Student: What is the target, and where does the binder sit on it?

Tutor: It is a putative molybdenum cofactor guanylyltransferase from Pseudidiomarina. A 94-residue minibinder is modelled against one of its strands and the neighboring helices and loops. The structures are predictions, and every effect on binding comes from a computed interface score rather than a measurement.

Student: Here is the target: MAVTGLILAGGASRRMGQDKALLQVAGQTQLQRTIRIVRHAGCEQVVVSRNSEGFVMDKVANLGPLGGLLSALPHCTHERILLLPVDMPLLSSAALEYLLQQPSPGYFAASRMPCVLPNTEQLRAYLTQQLEQQDGDRSVGGVLQHLGAHRYEWPEMHQLQNTNTPQQWQQALTFLGEQA

And here is the starting binder, our first baseline: MSAIRIAERAVEFVESSEDPREALRRTERKAEELRAAGDPEGEDLAEALEVFAGALLDPDLDLRPFTINFVGGDGRSFRYVMTDPEAFLRRLRR

Folding the sequences together gives this model.
Amino acid sequence: MAVTGLILAGGASRRMGQDKALLQVAGQTQLQRTIRIVRHAGCEQVVVSRNSEGFVMDKVANLGPLGGLLSALPHCTHERILLLPVDMPLLSSAALEYLLQQPSPGYFAASRMPCVLPNTEQLRAYLTQQLEQQDGDRSVGGVLQHLGAHRYEWPEMHQLQNTNTPQQWQQALTFLGEQA
Amino acid sequence: MSAIRIAERAVEFVESSEDPREALRRTERKAEELRAAGDPEGEDLAEALEVFAGALLDPDLDLRPFTINFVGGDGRSFRYVMTDPEAFLRRLRR
Repeated sequence: MAVTGLILAGGASRRMGQDKALLQVAGQTQLQRTIRIVRHAGCEQVVVSRNSEGFVMDKVANLGPLGGLLSALPHCTHERILLLPVDMPLLSSAALEYLLQQPSPGYFAASRMPCVLPNTEQLRAYLTQQLEQQDGDRSVGGVLQHLGAHRYEWPEMHQLQNTNTPQQWQQALTFLGEQA
Repeated sequence: MSAIRIAERAVEFVESSEDPREALRRTERKAEELRAAGDPEGEDLAEALEVFAGALLDPDLDLRPFTINFVGGDGRSFRYVMTDPEAFLRRLRR
């Protein structure tokens, strides 16, 4: 099954003065680890969006995930997109593989990413509209609602946690060290 | 010369080299130098090269063909296509 894996590796991680994509876990960067699980889940193409802040509207500099998604869409070659952020160090290829096997579009109830989206004009038009409006909905949740995405359960919910703070990142490293 | 052209030439250099492991080390050193200089395009190049190297040296390597697109914030992109990872790995192991 041909799917483009799109990794959002910019935005808030760079704003904290620390690049989470380059953080090391057992000799690999977090970005390398994320690419690995995406490839193992079966994605033949991986697109890395490194600078979500680079999608800038005339009136608003947007740092949200939708900017990274829209700017990367021209590079996505397959009909389905597996969208995920780089700051999920506990995410497994098994979770991604399961999600890819389900009817799409879809996401896990515990988190809006990872998710599977259609690579369609409808998606592009929605993103453009929201990003052009000063008060547009910049959330992935809004995209999923607009698309009528299916909601699924993943029993190992800890795998779906983002690491938004240094403490959360350190907790993830401790967890990964205990499983080594 | 732009970072994208440097990346393209570096990949071609590695793939065509008689000693691709040493060629890879040299391109990684170049990427580190560009990153140390603080050049934003150099940082994108360094990340692209590190991803390329990591994908090829991963002990659990998926031997299927793959494409990696690195998309910068200014719309520039670096695209790498590995059509035959198994053949490339055989060259690295020599």

What happens on changing the binder's Phe70 to Asp?

Tutor: Predicted binding is far weaker. Phe70, on the binder's first strand, rests against the target's Val48 and Arg50, whereas the Asp variant has no reliable placement. A small charged group probably cannot replace the ring's nonpolar contact.

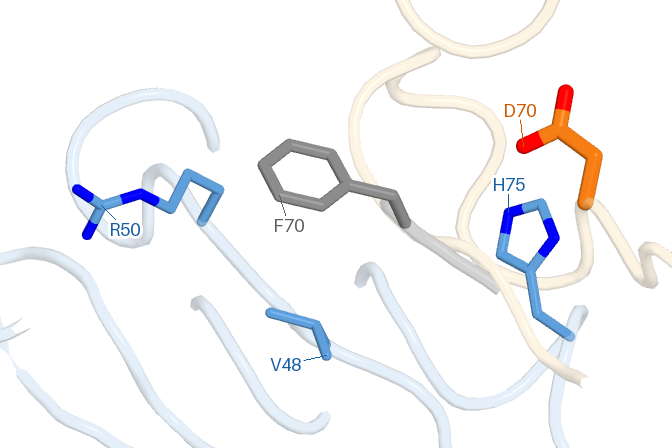
Phe70 to Asp is overlaid on the baseline pose, with the old side chain gray, the new one orange, and target residues Val48, Arg50 and His75 blue. Only one of the repeated predictions is pictured each time, with dashes for its possible hydrogen bonds; the description keeps to bonds found in a majority of the models.

Student: And Phe70 to Trp?

Tutor: Predicted affinity is much higher, and this becomes the baseline. Trp keeps the contacts with the target's Val48 and Arg50 and also reaches Leu31, although the binder's Glu47 stops packing against Arg50. The larger ring seems to fill this site better.

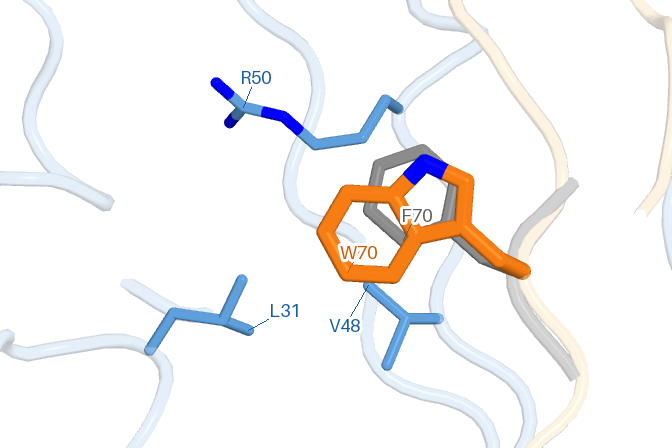
Phe70 to Trp is shown with target Leu31, Val48 and Arg50.

Student: What about Asp44 to Tyr, in the binder's third helix?

Tutor: It is predicted to weaken binding greatly, so Asp stays. Asp44 has no consistent partner in this baseline. Tyr meets the target's Phe55, and binder Arg64 gains a hydrogen bond to the backbone of target Arg39, but binder Asp58 loses its salt bridge to target Arg36. That loss may contribute, though the contacts hardly explain so large a drop.

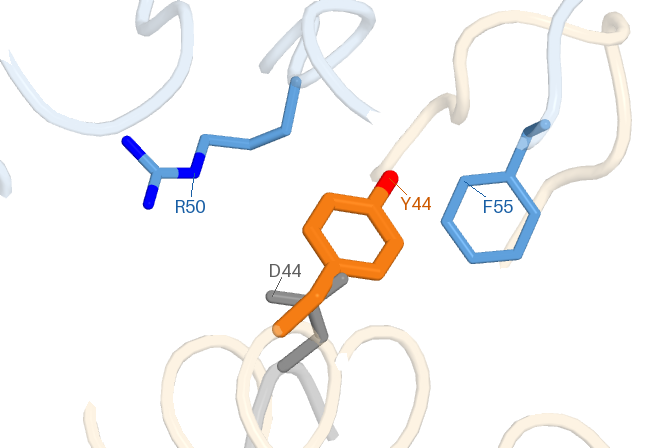
Asp44 to Tyr is shown with target Arg50 and Phe55.

Student: The next round changes the binder's Ala55 to Leu and Gly72 to Leu. How does it fare?

Tutor: The pair is far superior by the score, and both are carried forward. On the third helix, Ala55 only grazes the target's Arg39, while Leu lies against Gln32 and Ile35. Strand position 72 just brushes target Arg50 and Asn51 either way. Elsewhere, binder Glu47 gains a salt bridge to target Arg14, binder Asp62 settles against target Arg39, and binder Asp58 trades packing against target Arg36 for a hydrogen bond to Gln28. Added nonpolar contact may help, but neither change can be credited alone.

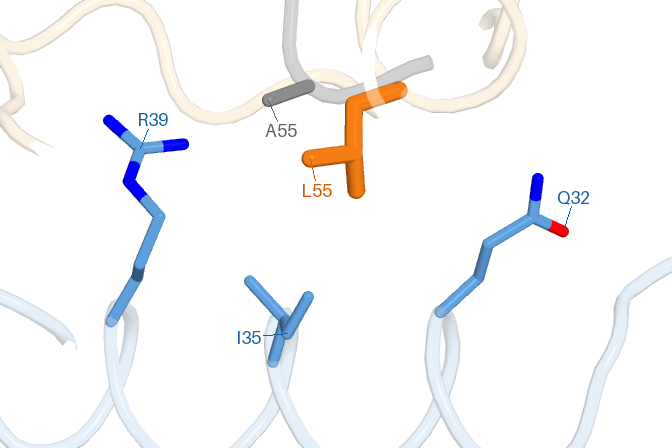
Ala55 to Leu is shown with target Gln32, Ile35 and Arg39.

Student: What does Trp70 to Glu do to the binder?

Tutor: Predicted affinity is far lower, and Trp stays. The ring that covers the target's Leu31, Val48 and Arg50 is gone, and the complex cannot be modelled with confidence. As with Asp, a possible attraction to Arg50 apparently cannot make up for losing aromatic bulk.

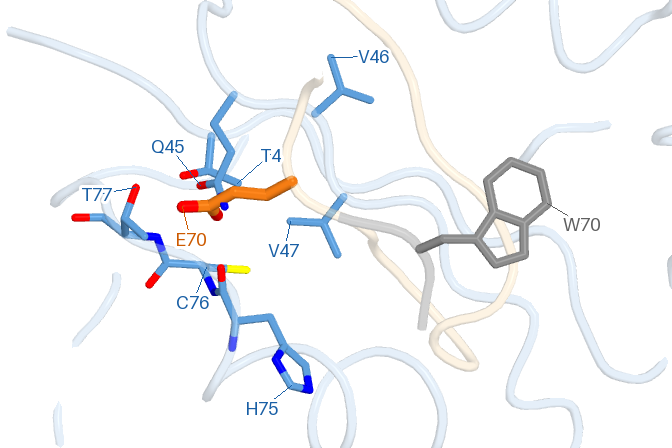
Trp70 to Glu is overlaid on the baseline pose, with target residues including Gln45, Val47 and His75.

Student: And Leu61 to Phe, in a binder loop?

Tutor: Predicted binding is about the same, so the baseline stands. Leu scarcely reaches the target's Arg39, while Phe presses against Ile35, Arg36 and Arg39. However, binder Glu47 loses its salt bridge to target Arg14, and binder Arg64 its hydrogen bond to the backbone of target Arg39. The gains and losses may cancel.

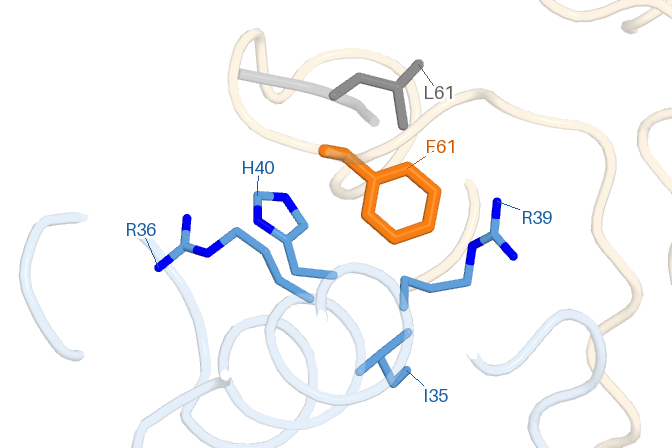
Leu61 to Phe is shown with target Ile35, Arg36, Arg39 and His40.

Student: What about Val51 to Gln together with Thr67 to Tyr?

Tutor: This binder is far inferior by the score, and neither change is kept. In the baseline, helical Val51 lightly touches the target's Leu31, Gln32 and Ile35, while Thr67 pairs its backbone with target Glu44 and Val46 and leans on Gln45. The variant has no dependable pose. A polar group near a greasy patch or a bulky ring on the paired strand could be responsible, but this round cannot separate them.

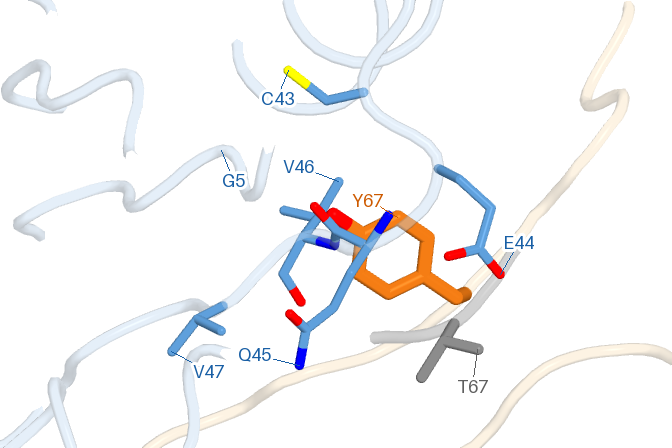
Thr67 to Tyr is overlaid on the baseline pose, with target residues including Glu44, Gln45 and Val46.

Student: How does the binder do with Leu61 to Arg plus Asn69 to Ser?

Tutor: Predicted affinity hardly moves, and neither is adopted. Arg61 gives up Leu's faint contact with the target's Arg39. Ser69 loses Asn's hydrogen bond to target Gln45 but retains the backbone bonds to Val46 and Val48 and the packing against Val47. Contacts also shift elsewhere, but the preserved strand pairing may be what counts.

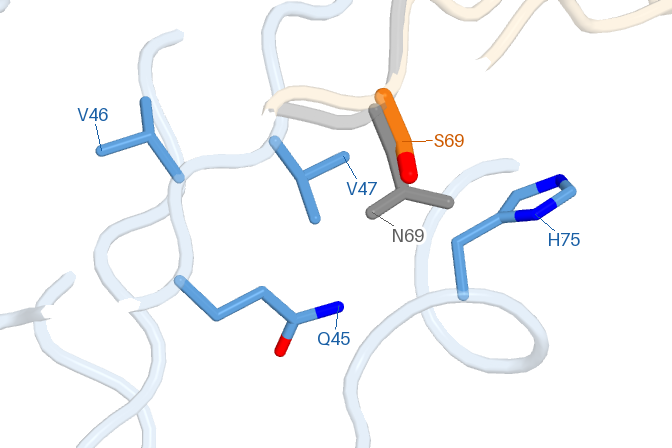
Asn69 to Ser is shown with target Gln45, Val46, Val47 and His75.

Student: And Asp74 to Val, in the loop after that binder strand?

Tutor: Predicted binding is much weaker, so Asp remains. It only skims the target's Asn51, yet the Val variant cannot be placed reliably. The contacts do not explain this. Asp often suits tight turns better than branched Val, so the loop's shape may be involved.

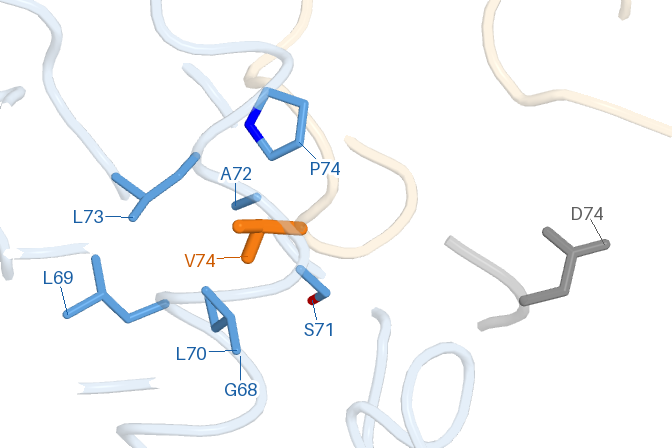
Asp74 to Val is overlaid on the baseline pose, with target residues including Ser71, Ala72 and Pro74.

Student: What follows from changing the binder's Leu55 to Gln?

Tutor: The two are about level by the score, and Leu stays. Gln loses the packing against the target's Gln32 but still lies on Ile35. Reaching Ile35 may matter more than being fully hydrophobic.

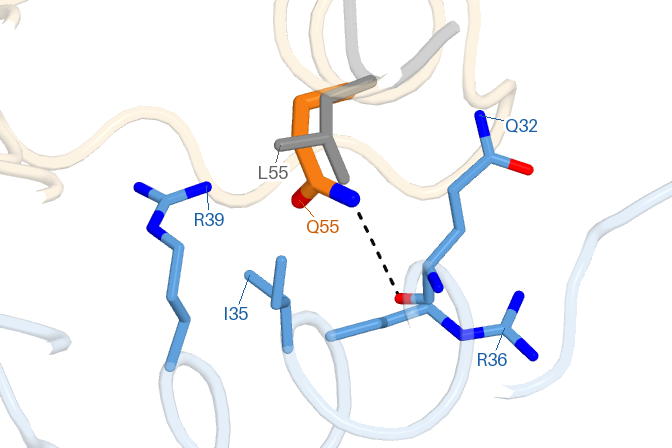
Leu55 to Gln is shown with target Gln32, Ile35, Arg36 and Arg39.

Student: And Leu72 to Trp on the binder's strand?

Tutor: That is predicted to strengthen binding, and it joins the baseline. Leu makes only glancing contact with the target's Arg50 and Asn51, whereas Trp rests against Arg50. A broad ring suits arginine's long, flat-ended side chain, which may outweigh the salt bridges that binder Asp44 and Glu47 lose with target Arg14.

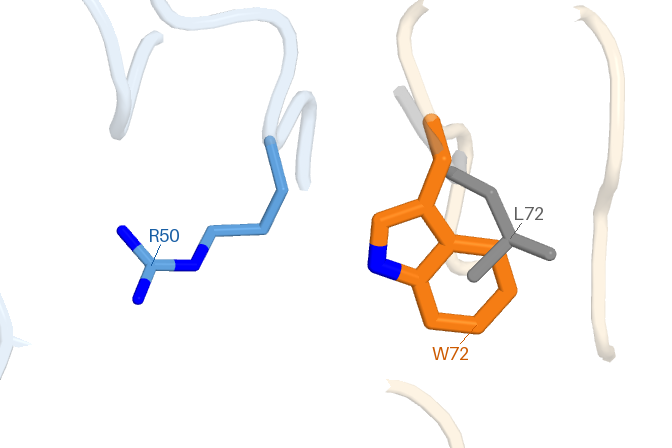
Leu72 to Trp is shown with target Arg50.

Student: What about Ile68 to Leu, on the same strand?

Tutor: Predicted affinity is lower, so Ile is retained. Ile touches Ile35 on the target's helix, while Leu touches Val46 on its strand instead. The two are equal in size, so branching probably matters, both for reaching the helix and for favoring a strand shape.

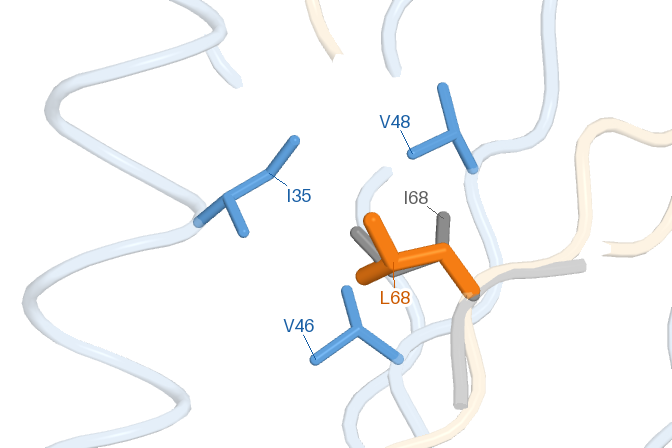
Ile68 to Leu is shown with target Ile35, Val46 and Val48.

Student: How does the binder respond to Glu47 to Asp with Asn69 to Asp?

Tutor: Predicted binding is essentially unchanged, and the baseline holds. On the third helix, Asp47 keeps the salt bridge to the target's Arg50 and touches Leu22, but sits near the like-charged Asp19. Asp69 preserves Asn's contacts, including the strand pairing. Binder Gly54 gains a backbone hydrogen bond to target Gln32, while binder Asp60 loses its salt bridge to target Arg36. These trades seem to balance.

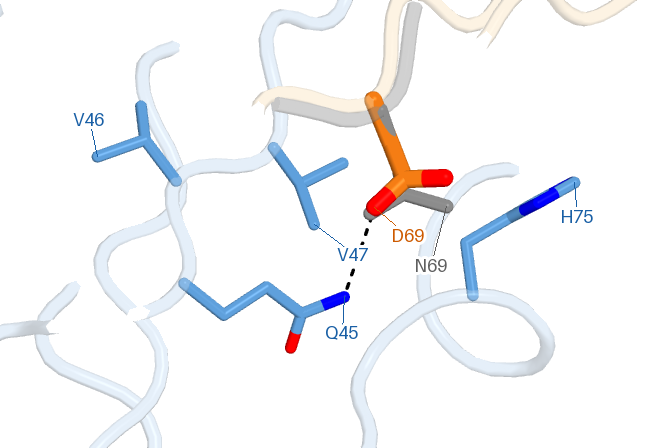
Asn69 to Asp is shown with target Gln45, Val46, Val47 and His75.

Student: And Gly54 to Arg, in the binder's third helix?

Tutor: It makes little difference by the score and is not kept. Gly only grazes the target's Gln32, while Arg hydrogen-bonds to the backbone of target Gly27. Immobilizing a long, flexible side chain may cost as much as that bond provides.

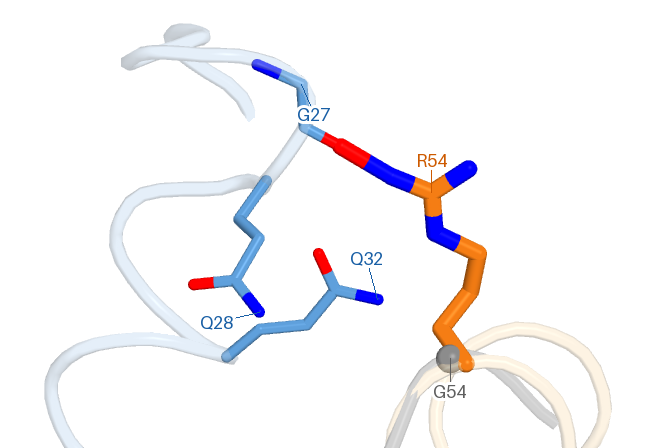
Gly54 to Arg is shown with target Gly27, Gln28 and Gln32.

Student: What about the binder's Val71 to Glu?

Tutor: Predicted affinity is similar, so Val stays. Both form backbone bonds with the target's Val48 and Arg50 and lie against His75. Glu adds a hydrogen bond to target Ser71 and packing against Ser71 and Ala72, perhaps offset by the cost of drawing a charge out of water.

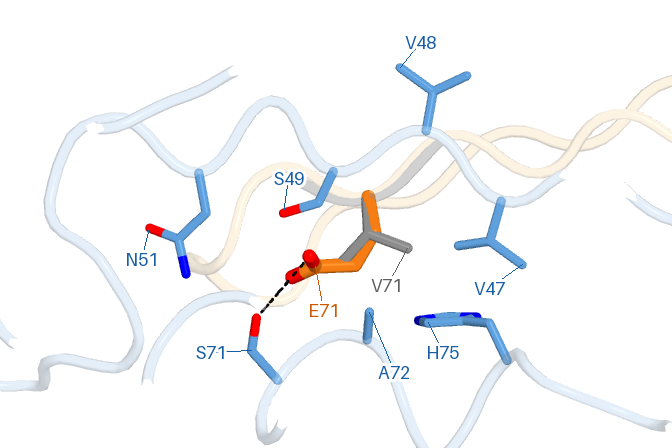
Val71 to Glu is shown with target residues including Val48, Ser71, Ala72 and His75.

Student: Which design is best overall?

Tutor: The one carrying Leu55, Trp70 and Trp72. Its predicted binding is far stronger than the starting binder's, and its interface is modelled confidently. Its sequence is: MSAIRIAERAVEFVESSEDPREALRRTERKAEELRAAGDPEGEDLAEALEVFAGLLLDPDLDLRPFTINWVWGDGRSFRYVMTDPEAFLRRLRR

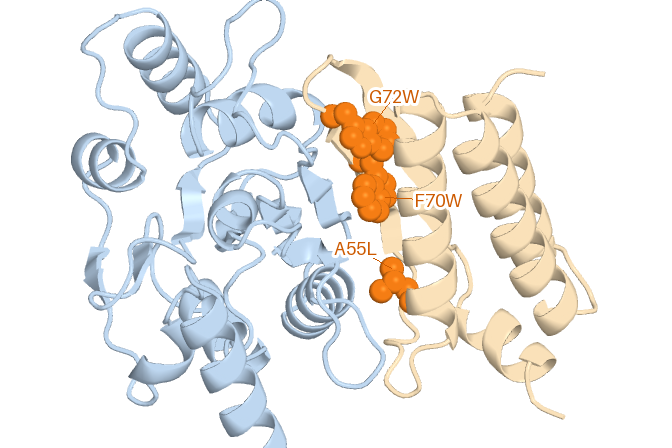
The final complex shows the target in pale blue and the binder in pale orange, with side chains that differ from the start as orange spheres.

Student: So what does this target want from a binder?

Tutor: The predictions favor a strand that pairs with the target's backbone from Glu44 to Arg50, through binder positions 67, 69 and 71. Positions 69 and 71 tolerate the polar replacements tried. Along that strand, they favor Ile68 against target Ile35, a large aromatic at 70 against target Leu31, Val48 and Arg50, and another at 72 against Arg50.

Alongside it, Leu or Gln at binder position 55 reaches target Ile35, and the binder's Asp58, Asp60 and Asp62 complement target Arg36 and Arg39. Extra contacts from binder positions 54, 61 and 71 bring no clear predicted gain. The predictions disfavor an acid at 70, Leu at 68, Tyr at 44, Val at 74, and Gln51 combined with Tyr67.